Interviewer: Which surface of this Bacillota GNAT-family acetyltransferase does the nanobody cover? Both chains are numbered sequentially.

The target is MEQLQFLPFDKSMLQECVDLYQQVFSKEPWFDCDERSDVESYFINFYNLNKFAGYVLKRDDKIIALSLGFLKPWIKGEEYYIDQFCVDYSCQGKGIGSFLLNSIKNDLAQKNIHAMMLNTEKDYPSYQFYIKNGFLCFQDIRVLGCEF

The starting nanobody is EVQLVESGGGLVQPGGSLRLSCAASGFTININPMAWFRQAPGKEREGVSGIVSLIDFKYYADSVKGRFTISSDNAKNTVYLQMNSLRPEDTAVYYCARASGNYYVLSEEESYKYWGKGTLVTVSS

The predicted pose of the binder on its target:
């Protein structure tokens, strides 16, 4: 029987989610070569955040998409900050990402949270995906970093 | 406001066909999981078929596979259930439902928060 499930990320899903992450980000445009143990630690550290929020979409008992992040407080409430969002390579271009975003939006709305935030590369296909899905580009905001 | 209005039920002979419609308002059916459930007299409500149009996902209960077809018309914001080769055992009130915003499993009744009032299908000689 075909199944479709929208579930919170749970620690028992760790290995499958790491597999998916590495499958997606090892390819164009990212070409990441991260060590598996570093990716595992990253997921575990996010899971242990006080305000962690993570979501998976399963089709026929296979995780085909995930979102990893946290609830970021601000003066007027909370918003969901998406740190990672990826869709199984074989499922890309078939509406899976849009469906996951809609499912997350509906869950957040029931928790009285009405905003999502993320950073993405300007020239990557993901930027157009997010704009198509209702995200706005904040042209007057800069992301600044400082390495030591 | 979310509303679901079923139509198309009626009396039909065994072997006949009916098409049920579920007109939705207050949301877009394309991206939202939608399903048909049914409840026969004296029985618990059971899942019949479900659809997520955006991702081309459909499921059917084993008892209706090959006889029923779920579809949608996004322009009319309407979900359909084409029921062919009807049997007396298909006699039931048929309900249209939309999944909740919380975590869900699409084949399970508990995943559905919004329900129509139902349309009666009677299959008898």

Designer: It covers the target's N-terminal stretch, E2 to P8, and the neighboring helix, I96 to Q110. The binder's CDR3 pairs backbone to backbone with target L4 and F6, while CDR1 and CDR2 gather around target F99. Every structure here is predicted, and every effect reflects a computed assessment of the interface rather than a measurement.

Interviewer: Mutations always refer to the binder. What does Y104→W/S107→T do in CDR3?

Designer: The modelled interaction gets stronger, making this the baseline. Tryptophan gives up tyrosine's hydrogen bond to target S103 but adds target L4 and Q5 to its contacts with F6 and F99. Threonine hydrogen-bonds to target Q3, where serine had no consistent partner. Either could contribute.

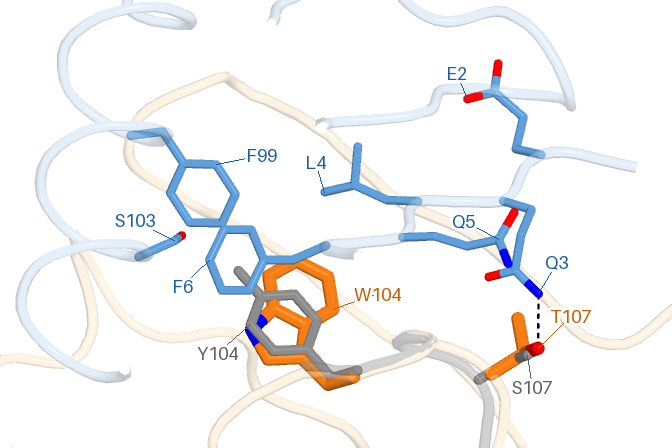
Y104→W/S107→T near target Q3, L4, F6 and F99, with old side chains gray, new ones orange and target residues blue. Throughout, dashed lines are the polar contacts of just the one model drawn; the text follows the consensus of the predictions, so the two can differ.

Interviewer: And V52→Y/I55→G in CDR2?

Designer: It is predicted to bind far more weakly, with no reliable placement. Both original residues touch target L4 and F99. Tyrosine may crowd that hydrophobic patch, while glycine leaves it uncovered.

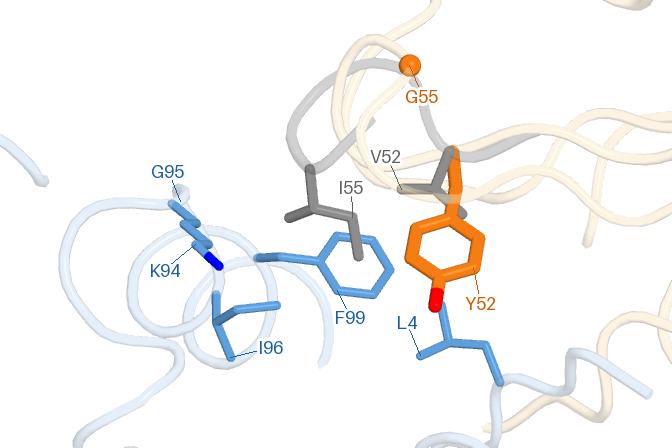
V52→Y/I55→G overlaid on the earlier design's pose, near target L4, I96 and F99.

Interviewer: How about I55→M/G101→S/V105→Y?

Designer: That is computed to be strongly unfavorable. Methionine trades target G95 for L57, serine meets target Q110, and tyrosine trades target Q3 for L7. These modest shifts don't explain the large loss.

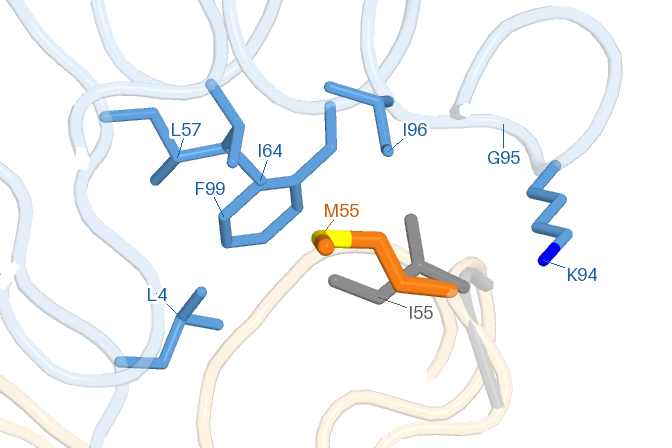
I55→M near target L4, L57, I96 and F99.

Interviewer: What comes of N102→R/L106→Y in CDR3?

Designer: The modelled interaction gets much weaker. Arginine replaces a hydrogen bond to target D107 with a salt bridge, but sits near the similarly charged target K111. Tyrosine loses leucine's backbone bond to target L4, which plausibly loosens the strand pairing.

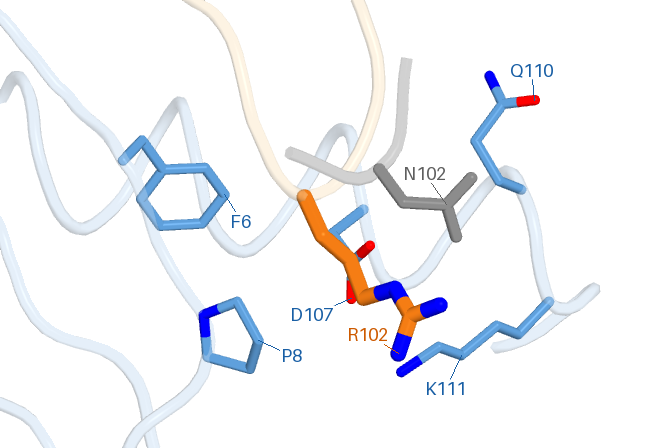
N102→R near target D107 and K111.

Interviewer: And K58→L in CDR2?

Designer: Predicted binding is about the same, and the baseline stays. Both side chains only graze target E2, so lysine's charge seems to contribute little.

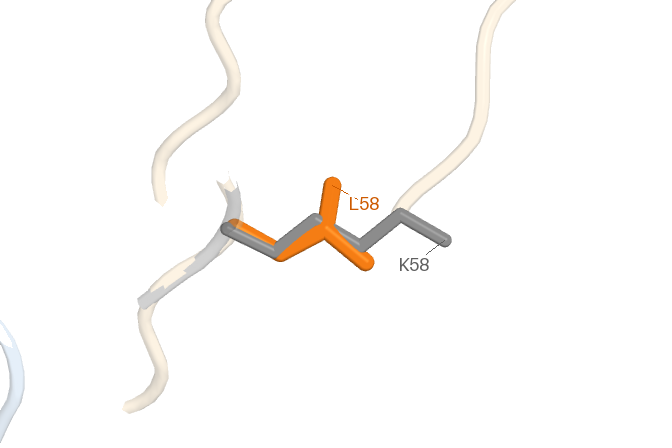
K58→L, with no target residue near enough to draw.

Interviewer: What about G101→Y/N102→Y/T107→D?

Designer: It is predicted to bind far worse, and the model finds no dependable arrangement. The mutations remove the asparagine bonded to target D107 and the threonine bonded to target Q3. Two adjacent rings might also crowd the helix.

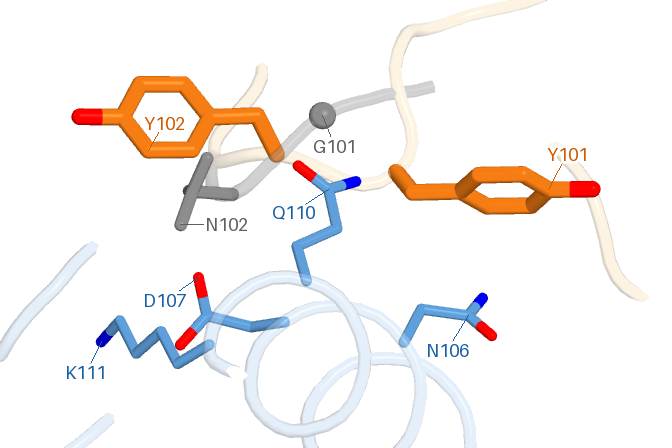
G101→Y/N102→Y near target N106, D107, Q110 and K111.

Interviewer: Where does I31→F/T107→L lead?

Designer: To a much weaker modelled interaction. In CDR1, phenylalanine makes closer contact with target N102 than isoleucine does. Leucine, however, has no hydroxyl and loses threonine's hold on target Q3, a possible source of the drop.

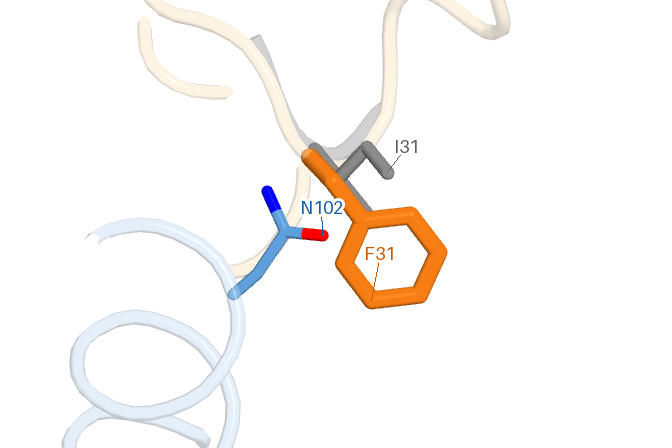
I31→F near target N102.

Interviewer: And I55→E/T107→Q?

Designer: This round is computed to be highly unfavorable, leaving the docking uncertain. Isoleucine lies among target L4, G95, I96 and F99, where burying a charge is probably costly. Glutamine also replaces the threonine at target Q3, so the causes can't be separated.

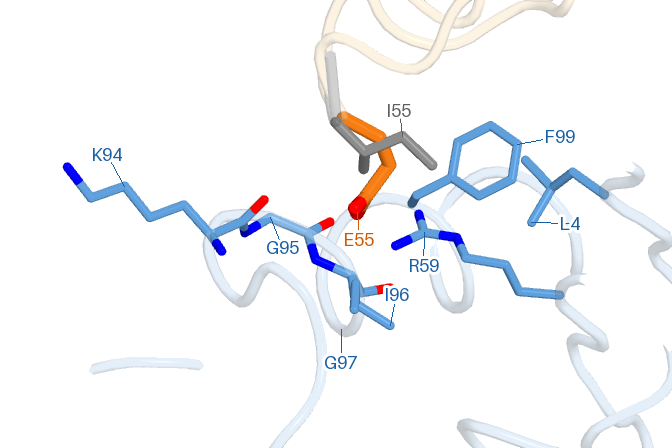
I55→E near target L4, G95, I96 and F99.

Interviewer: How does W104→L/L106→V/T107→S fare?

Designer: The modelled interaction is essentially unchanged, and the baseline stands. Leucine keeps target L4 and F6 but loses Q5 and F99. Valine adds contact with target Q3, and serine retains a hydrogen bond there. The backbone pairing survives, and gains may offset losses.

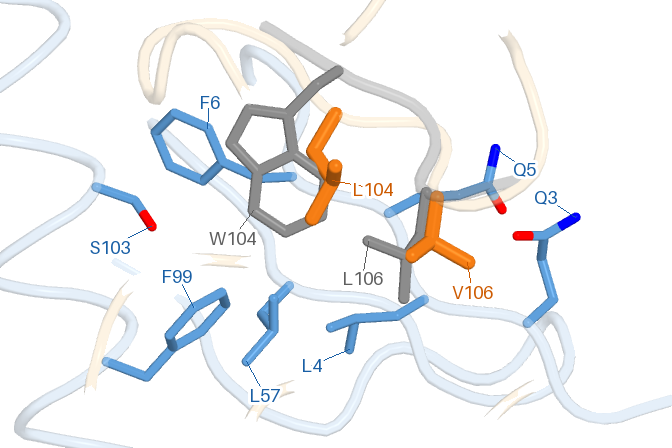
W104→L/L106→V near target Q3, L4, F6 and F99.

Interviewer: What about V52→L alone?

Designer: It is predicted to bind far more weakly, with no trustworthy binding mode. Valine sits against target L4 and F99. Leucine is also hydrophobic but longer, which suggests a tight limit on size or shape.

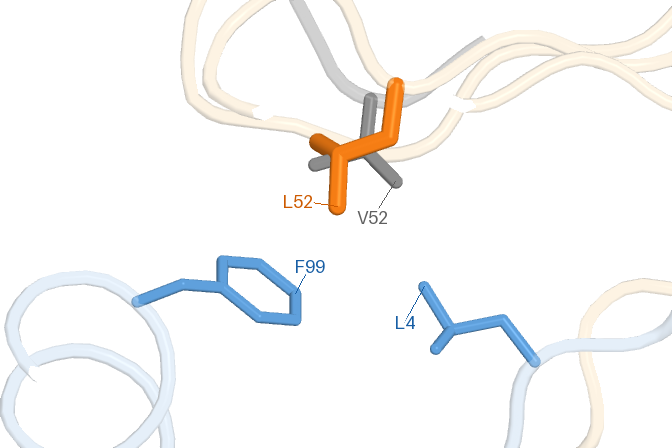
V52→L near target L4 and F99.

Interviewer: And N32→K in CDR1?

Designer: The modelled interaction gets much weaker. Asparagine only brushes target N106, and lysine only brushes N106 and Q110. Yet binder P33, L54 and I55 lose contact with target F99, S98 and L4, respectively, so lysine may disturb how the loops sit.

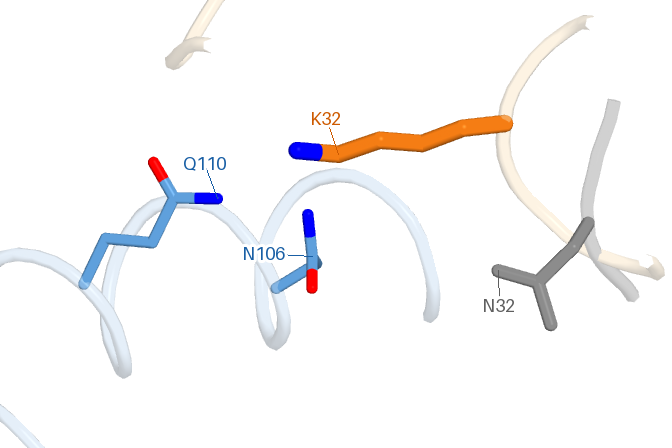
N32→K near target N106 and Q110.

Interviewer: What does L106→V do by itself?

Designer: It is predicted to bind more tightly and becomes the baseline. Valine keeps the contact and backbone bond with target L4 and adds Q3, although binder T107 loses a backbone bond to that glutamine. Valine's beta-branched shape favors extended backbones, which may suit this pairing. Its benefit also suggests that W104→L/T107→S together carry a cost.

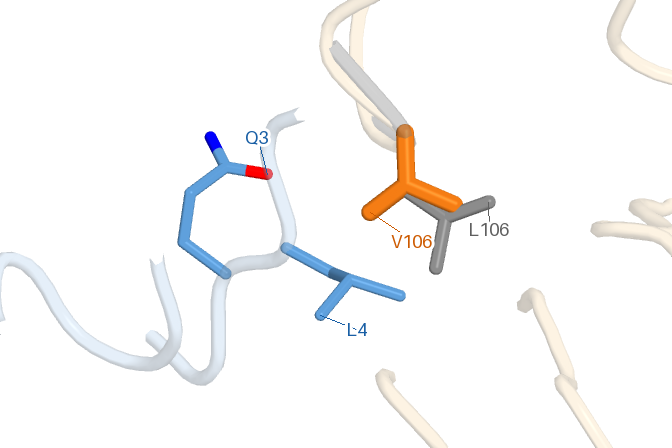
L106→V near target Q3 and L4.

Interviewer: How about F57→T/Y103→W/T107→N?

Designer: That is computed to be very unfavorable, with no convincing placement. Phenylalanine covers target E2 to L4 and R59, tyrosine fits against target F6 to P8 and Y55, and threonine holds target Q3. Shrinking one aromatic and enlarging another could spoil the fit, but no mutation is isolated.

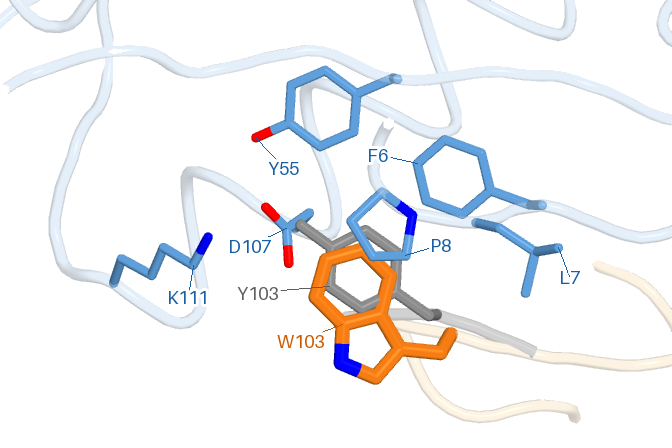
Y103→W near target F6, L7, P8 and Y55.

Interviewer: And K58→T/G101→N/V105→T?

Designer: The modelled interaction gets stronger, and all three join the baseline. Asparagine rests against target N106 and Q110 and bonds to the D107 backbone, where glycine makes little contact. Binder T105 keeps valine's shape while adding a hydrogen bond to target Q5, and T58 stays peripheral. Matching polar groups to polar partners probably helps, though the credit can't be divided.

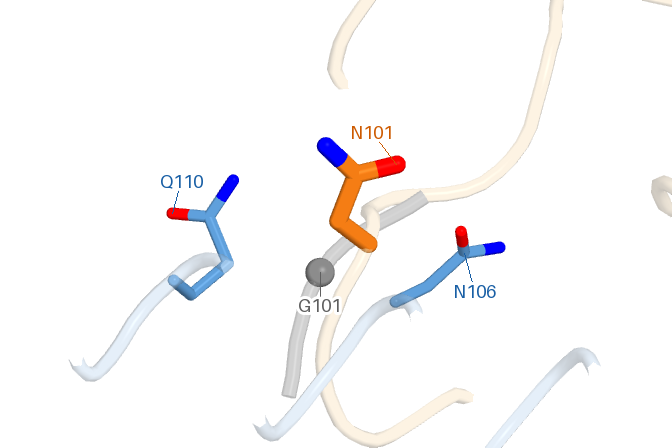
G101→N near target N106 and Q110.

Interviewer: What happens with W104→E?

Designer: It is predicted to bind much worse. Glutamate keeps the backbone bond to target F6 and touches L7, but loses the ring's packing against L4, Q5, F6 and F99. A charge seems a poor match for this largely hydrophobic site.

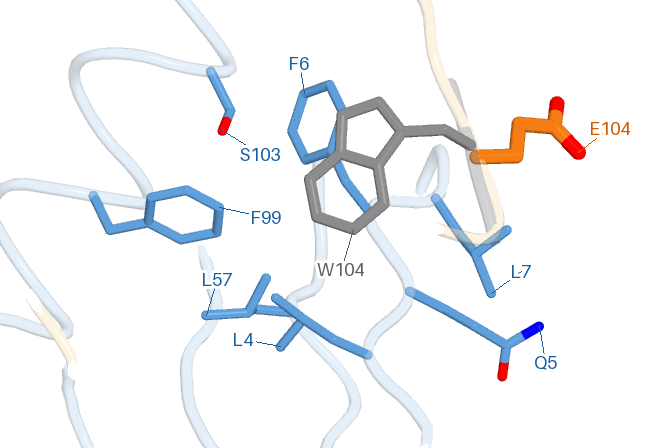
W104→E near target L4, F6, L7 and F99.

Interviewer: And N101→G/W104→Y/V106→I?

Designer: It is predicted to bind more weakly. Glycine loses target N106 and Q110. Tyrosine regains the bond to target S103 but gives up L4, Q5 and F99, while isoleucine keeps valine's contacts. Reduced coverage is a plausible explanation.

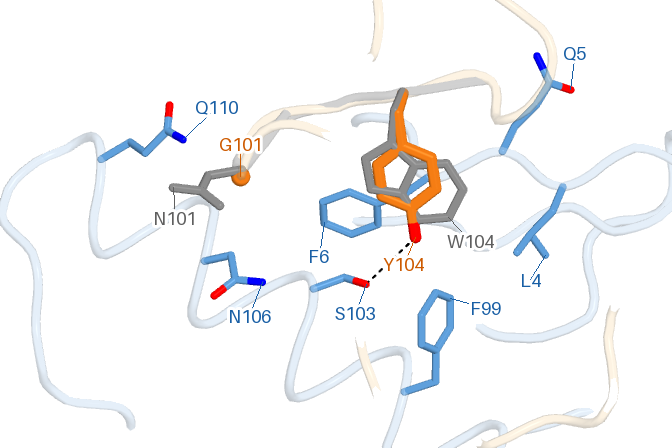
N101→G/W104→Y near target F6, F99, S103, N106 and Q110.

Interviewer: What about T105→Q?

Designer: The modelled interaction gets far weaker. Glutamine still touches target Q5 but loses the hydrogen bond to it and the contact with Q3. Binder T107 also loses its backbone bond to target Q3. Polarity alone seems insufficient, and a short, branched side chain may matter.

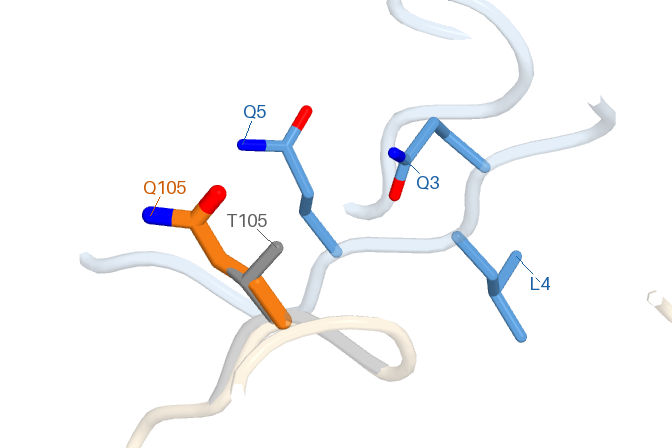
T105→Q near target Q3, L4 and Q5.

Interviewer: Which design comes out best overall?

Designer: The one carrying K58→T/G101→N/Y104→W/V105→T/L106→V/S107→T. It is predicted to bind far better than the start, with a confidently modelled interface.

Its sequence is EVQLVESGGGLVQPGGSLRLSCAASGFTININPMAWFRQAPGKEREGVSGIVSLIDFTYYADSVKGRFTISSDNAKNTVYLQMNSLRPEDTAVYYCARASNNYWTVTEEESYKYWGKGTLVTVSS

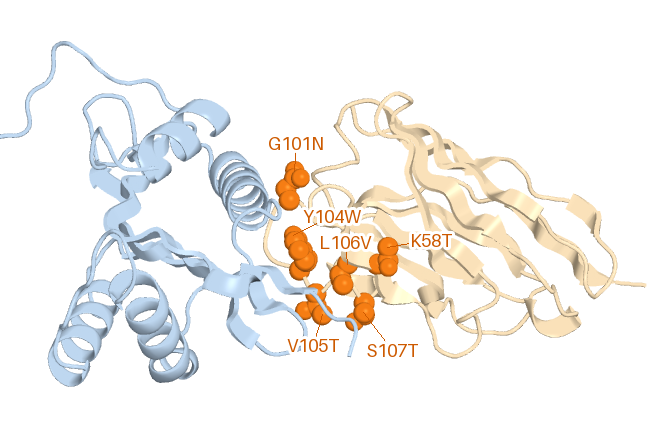
The final complex, with the target pale blue, the binder pale orange and side chains that differ from the start as orange spheres.

Interviewer: So what does this target want from a binder?

Designer: The predictions favor a CDR3 that pairs with the target's N-terminal strand through binder positions 104 and 106. They favor a large hydrophobic side chain at 104, with tryptophan spanning target L4, F6 and F99, followed by compact, beta-branched residues: binder T105 for target Q5, V106 for L4 and T107 for Q3. Binder N101 suits the polar end of the helix. Support for V106 comes from a single mutation, while N101 and T107 are only assessed in combinations.

In CDR2, the predictions favor keeping V52 and I55 against target L4 and F99. Binder F57 and Y103 provide broad aromatic contacts, though neither is changed alone, and position 58 appears tolerant. The changes to avoid are larger residues at binder position 52, lysine at 32, glutamate at 104, glutamine at 105 and, less certainly, a charge at 55 or anything that breaks the backbone pairing.